The target was the Clan AA aspartic protease from Alicyclobacillus sp. SO9.

Target sequence: MKIDPIDGLLFVTMTLTFRGKSRTIDQLVLDTGASHSVISMDAVDDIGIYGEIDDEIVVMHGIGGVERSIRKKIDSVEFGTFKVSEVNLDFANFDAHFGINGLLGADLLTAGRFVIDLDAMELYQK

Starting nanobody, numbered sequentially along the chain rather than by an antibody scheme: QVQLVESGGGSAQPGGSLRLSCAVSGSLGALFVLGWFRQAPGKQRELVARIASLGGTINYADSVKGRFTISRDNGWNTVYLQSNSLKPEDSAVYYCNVEQLSLGTYTFEDYWGQGTQVTVSS

Every structure and binding outcome here was computed, not measured in an experiment.

## Mutant 1: A30P

A30P in the binder was expected to leave affinity for the target about the same. The CDR1 alanine only grazed the target's L9, while proline's ring rested against it. That extra nonpolar contact made no clear difference, and the starting design remained the running best.

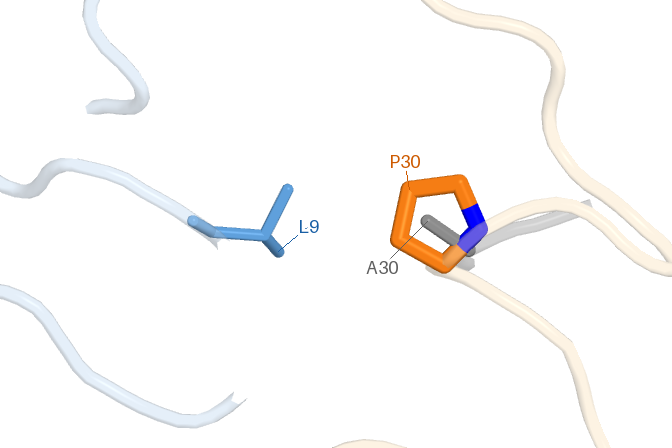
A30P beside the target's L9, with the old side chain gray, the new one orange and the target blue. In every panel, a dashed line is a polar contact in that particular model; a bond that most other predictions lack is treated as absent in the text.

## Mutant 2: N59H and E99H

For N59H with E99H, the model expected binding to rise. In CDR3, E99 had hydrogen-bonded to the target's H97 but sat near another negative charge, the target's D95. Histidine lay against D95 and F98 instead. In CDR2, H59 met H97 more fully than asparagine had, and the binder's R50 traded its packing against H97 for a salt bridge to D95.

Relief of charge repulsion was a plausible explanation, though neither change was tested alone. Both entered the running best.

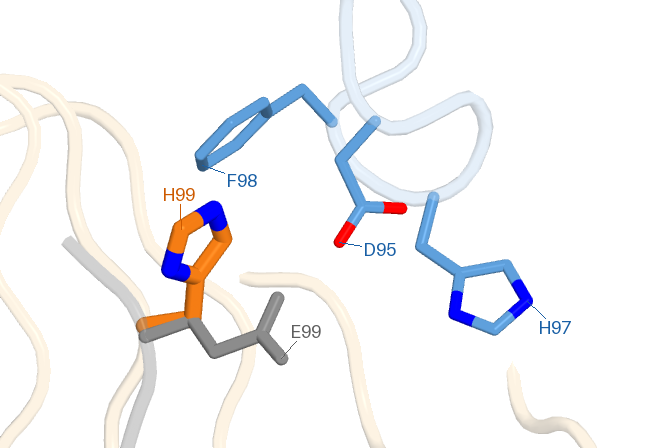
E99H near the target's D95, H97 and F98.

## Mutant 3: L31A

The predicted affinity of the L31A mutant came out behind the running best. Leucine in CDR1 had reached the target's F98 and I100, which the short alanine only brushed. The likely cost was lost hydrophobic packing, and a new contact between the binder's T107 and the target's E67 did not make up for it. Leucine stayed.

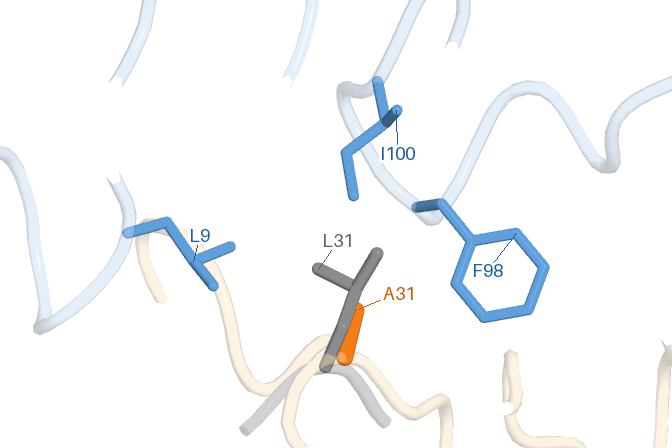
L31A with the target's L9, F98 and I100.

## Mutant 4: L31Y, R50Y and T107S

With L31Y, R50Y and T107S, the modelled grip on the target was far looser than before. The mutant could not be placed reliably, so its contacts were unknown. Tyrosine could not supply R50's salt bridge to the target's D95, and may have been too bulky for L31's spot beside F98 and I100. Serine lacked the methyl group of T107, which had touched the target's G62. All three changes were dropped.

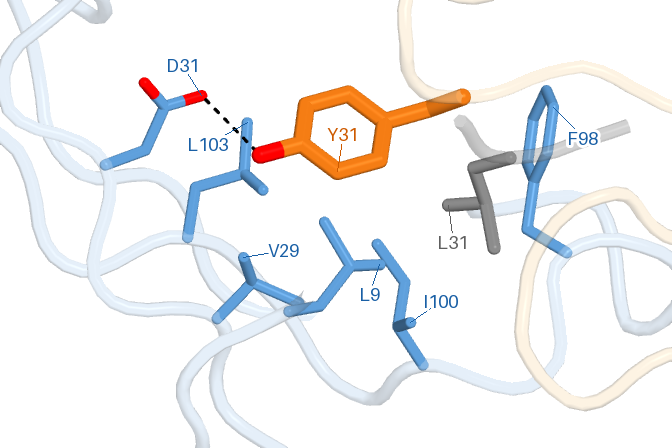
L31Y among target residues including L9, F98 and I100.

## Mutant 5: D110N

D110N was expected to raise affinity. Neither side chain at this CDR3 position made steady contact with the target, so direct contacts did not explain the gain. Elsewhere, the binder's H99 gained a hydrogen bond to the target's D95, and its L101 reached the target's L103. Removing a negative charge may have helped the loop settle against a surface with several acidic residues. The change joined the running best.

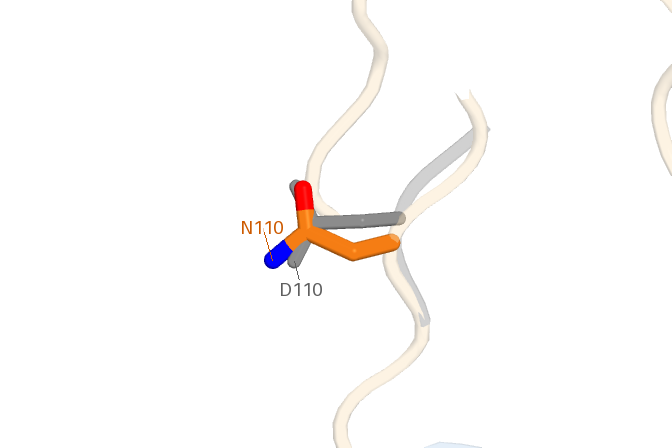
D110N, with no target residue near enough to be drawn.

## Mutant 6: F108N

For F108N, the model expected binding to fall. The CDR3 phenylalanine had lain against the target's E67, F94 and F98. Asparagine hydrogen-bonded to E67 but left both aromatic rings behind, and the binder's L101 and Y106 lost touch with the target's L103. A polar bond was apparently poor compensation for that hydrophobic cluster, and F108 was kept.

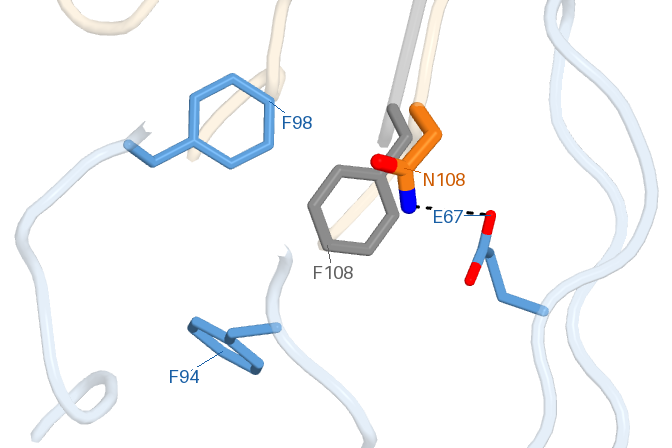
F108N facing the target's E67, F94 and F98.

## Mutant 7: L31N and F108Y

Set against the running best, L31N with F108Y came out far behind in predicted affinity, with no trustworthy bound structure. Both original residues had touched the target's F98. Putting an amide and a hydroxyl near that nonpolar surface may have been costly, but their effects could not be separated. Neither was retained.

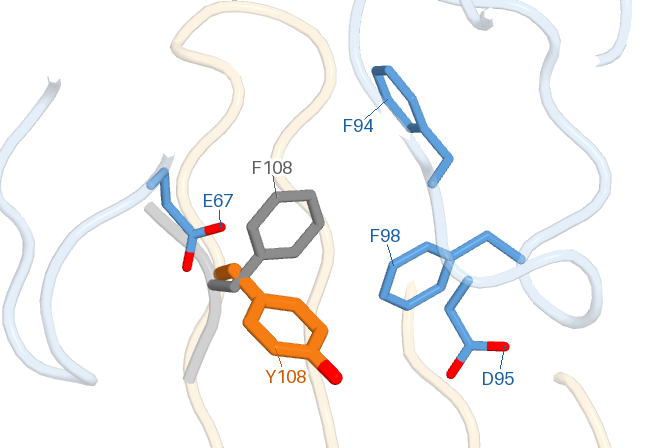
F108Y laid onto the earlier design's pose, with the target's E67, F94, D95 and F98.

## Mutant 8: R50Y, L54F and E109D

R50Y, L54F and E109D together gave a much looser predicted grip. Y50 kept a hydrogen bond to the target's H97 but lost the salt bridge to D95. F54 in CDR2 added the target's I6, D7 and L9 to leucine's contacts with F11 and G99, while D109 in CDR3 lost a faint contact with I63.

The binder's G55 and H99 also lost their hydrogen bonds to D7 and D95. Broader packing seemingly could not offset the missing polar anchors, and the set was discarded.

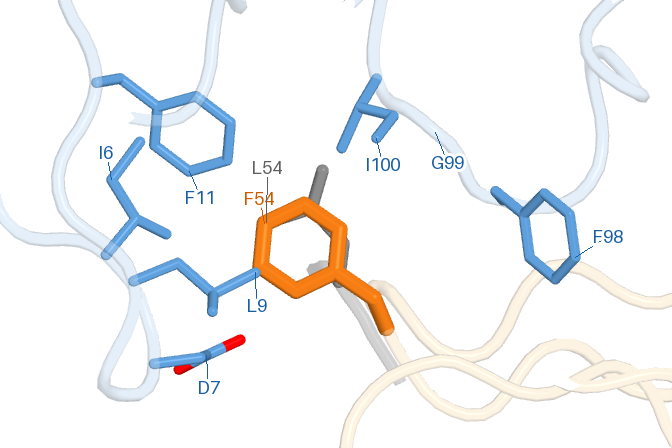
L54F near target residues including I6, D7, L9, F11 and G99.

## Mutant 9: S53D, L54I and H59Q

S53D, L54I and H59Q, all in CDR2, were expected to lower affinity sharply, and the complex could not be modelled with confidence. S53 had skimmed the target's D7, so aspartate risked repulsion there. The other changes altered residues resting against the target's F11 and G99 (L54) and H97 (H59). The culprit was unclear, and the running best stood.

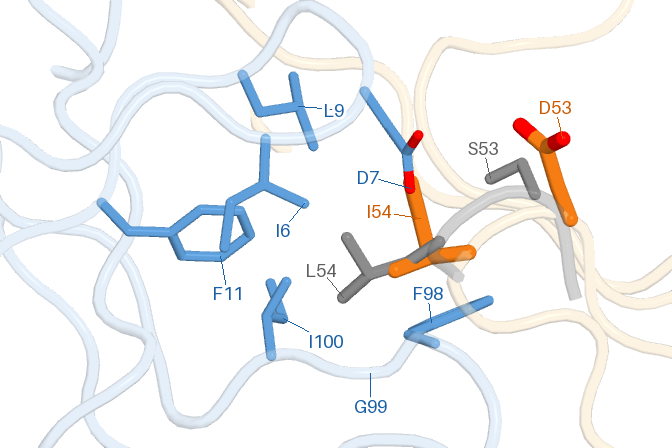
L54I and S53D near the target's D7, F11 and G99.

## Mutant 10: V33E, L103F and F108Y

For V33E, L103F and F108Y, the model expected binding to fall steeply. E33 in CDR1 hydrogen-bonded to the target's H97 but lost valine's contact with F98. The binder's F103 in CDR3 spread beyond the target's V29 to L9, D31 and L103. Y108 gave up F94 and bonded to the backbone of D95.

Meanwhile, the binder's R50 lost its salt bridge to D95 and its hydrogen bond to H97. Disrupting that network may have outweighed the new contacts. None of the changes was kept.

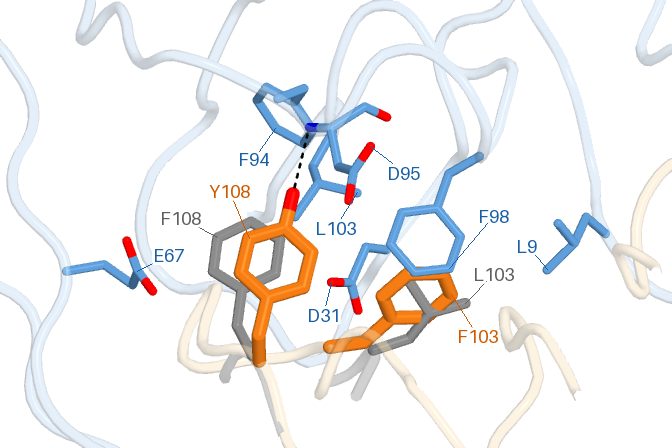
F108Y and L103F with target residues including L9, D31, F94, D95 and F98.

## Mutant 11: G55R, Y106P and T107V

The mutant carrying G55R, Y106P and T107V came out ahead in predicted affinity. R55 in CDR2 preserved the backbone hydrogen bond to the target's D7 and added a bond to Q27. In CDR3, P106 exchanged tyrosine's contacts with the target's V38 and M60 for A34, while staying against L103. V107 sat more firmly against G62 than threonine had.

The longer reach of arginine, a stiffer loop or closer nonpolar packing could each have helped. All three changes were carried forward.

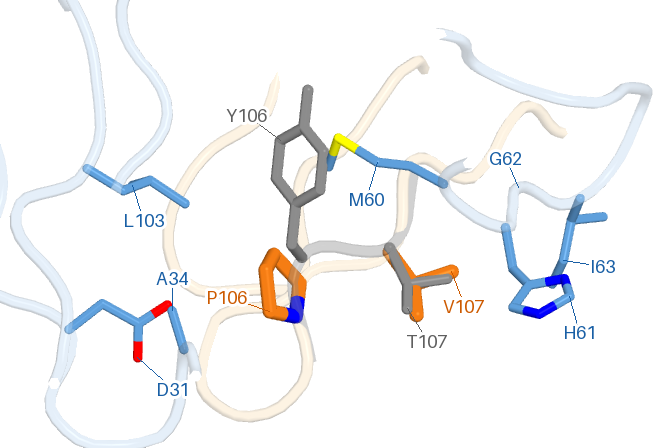
Y106P and T107V near target residues including A34, M60, G62 and L103.

## Mutant 12: F32G, Q100E and N110D

With F32G, Q100E and N110D, the predicted grip was far looser. Binder positions 32 and 100 only grazed the target's F98, before and after, while D110 lost a light contact with I63. The binder's H99 also lost its hydrogen bond to D95, the bond that had appeared with D110N. Added negative charge or a less supported CDR1 could have been responsible. The changes were set aside.

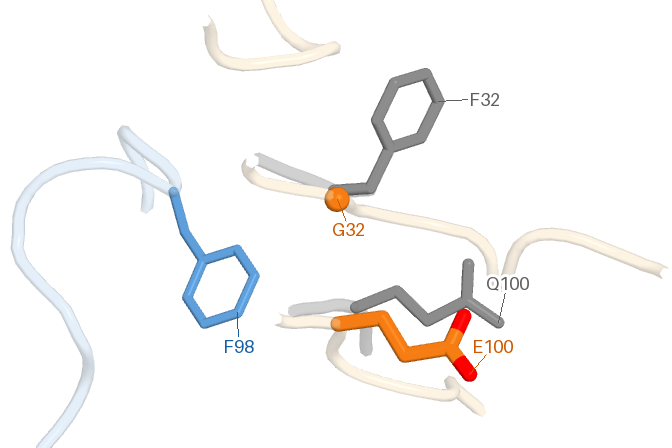
F32G and Q100E beside the target's F98.

## Mutant 13: A30P, S102R and E109D

A30P, S102R and E109D were expected to raise affinity. P30 again rested against the target's L9. In CDR3, R102 brushed the target's G62 and I63, where serine had made no steady contact, and the shorter D109 hydrogen-bonded to the I63 backbone while keeping its packing there. The binder's L101 also reached F94, although G104 lost a backbone bond to A34.

Because A30P alone had been neutral on the starting design, the CDR3 changes were the likelier contributors. All three entered the running best.

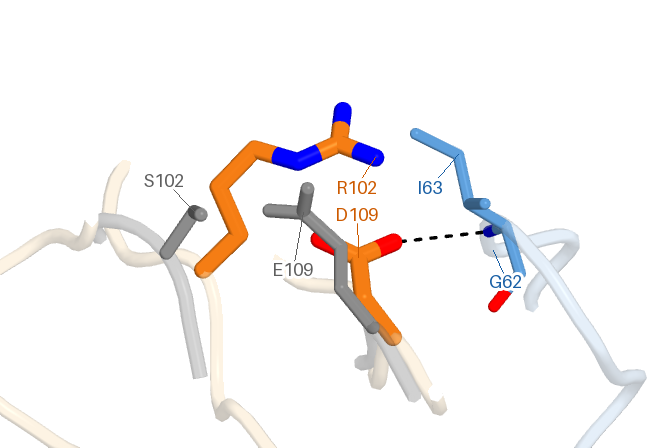
E109D and S102R beside the target's G62 and I63.

## Mutant 14: P106M

For P106M, the model expected binding to fall. Methionine kept proline's contacts with the target's V38 and L103 and added A34. However, the neighbouring V107 lost the target's M60 and H61, and the binder's L103 shifted from the target's L103 to V29. Proline may have mattered more for shaping CDR3 than for its own contacts, and it stayed.

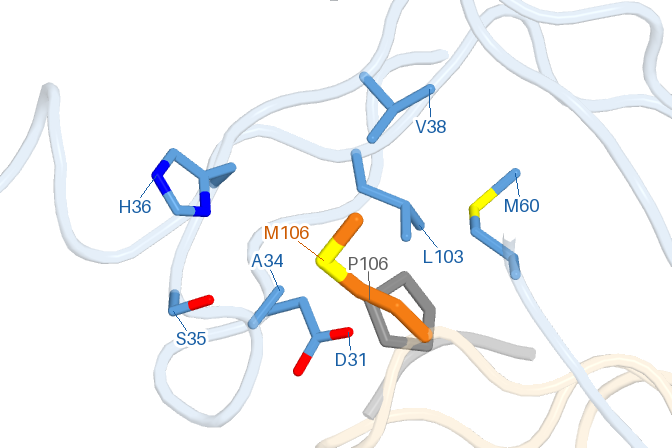
P106M among target residues including A34, V38, M60 and L103.

## Mutant 15: F32Y, L101M and N110I

The predicted affinity of the F32Y, L101M and N110I mutant came out well behind. Y32 remained at the fringe of the target's F98. M101 kept F94 and F98 but swapped the target's L103 for I100. I110 touched G64 and lost the backbone-to-backbone hydrogen bond that N110 had by then formed with I63. The binder's L103 and F108 lost contacts too, suggesting that CDR3 had shifted. The running best was unchanged.

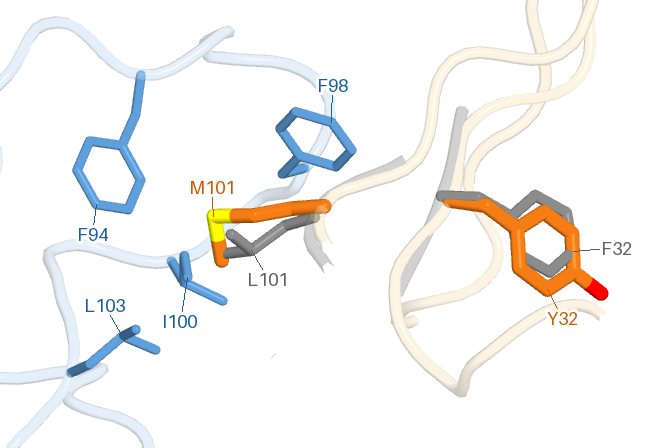
L101M and F32Y with the target's F94, F98, I100 and L103.

## Mutant 16: L101W and F108M

L101W with F108M left the modelled grip much looser. Tryptophan added the target's I100 to leucine's contacts, but methionine held only E67, giving up M60, F94 and F98. The binder's L103 and P106 both left the target's L103. Crowding by tryptophan, loss of the phenylalanine ring, or both may have unsettled the loop. Neither change was kept.

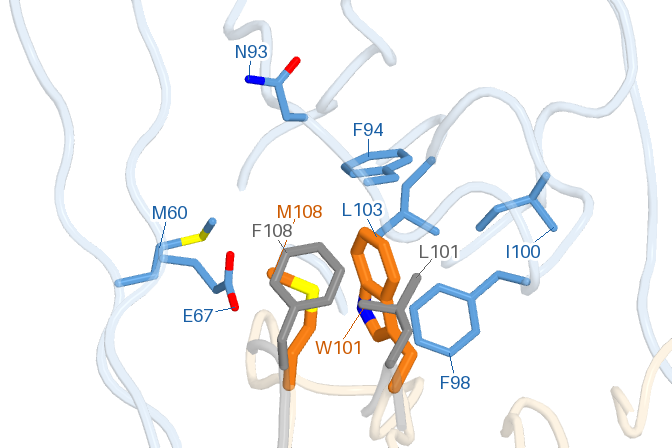
L101W and F108M near target residues including M60, E67, F94, F98 and I100.

## What the target wanted

The best design overall was mutant 13, with a confidently modelled interface and far stronger predicted binding than the start. It carried A30P, G55R, N59H, E99H, S102R, Y106P, T107V, E109D and D110N.

Final sequence: QVQLVESGGGSAQPGGSLRLSCAVSGSLGPLFVLGWFRQAPGKQRELVARIASLRGTIHYADSVKGRFTISRDNGWNTVYLQSNSLKPEDSAVYYCNVHQLRLGTPVFDNYWGQGTQVTVSS

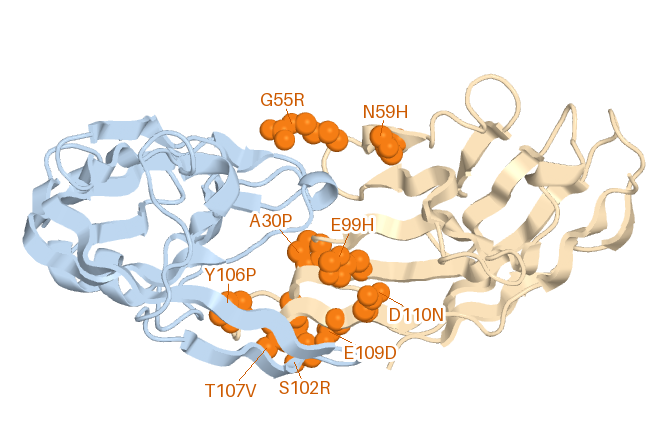
The final complex, with the target pale blue, the binder pale orange and the changed side chains as orange spheres.

The predictions favored hydrophobic side chains around the target's F98: leucine at binder positions 31 and 101, valine at 33 and phenylalanine at 108. Single changes supported L31 and F108 most directly. Beside that patch, the target's D95 and H97 were best served by arginine at 50 and histidines at 59 and 99, with L54 and R55 holding the region around the target's D7.

Along the target's M60 to I63 stretch, the predictions favored a CDR3 with proline at 106, valine at 107, and D109 and N110 hydrogen-bonding to the I63 backbone. They argued against shrinking L31, making position 108 polar or swapping P106 for methionine. Combinations that removed R50's salt bridge or added acidic residues near the target's D7 or F98 also fared poorly, and bulkier side chains offered no rescue when existing anchors were lost.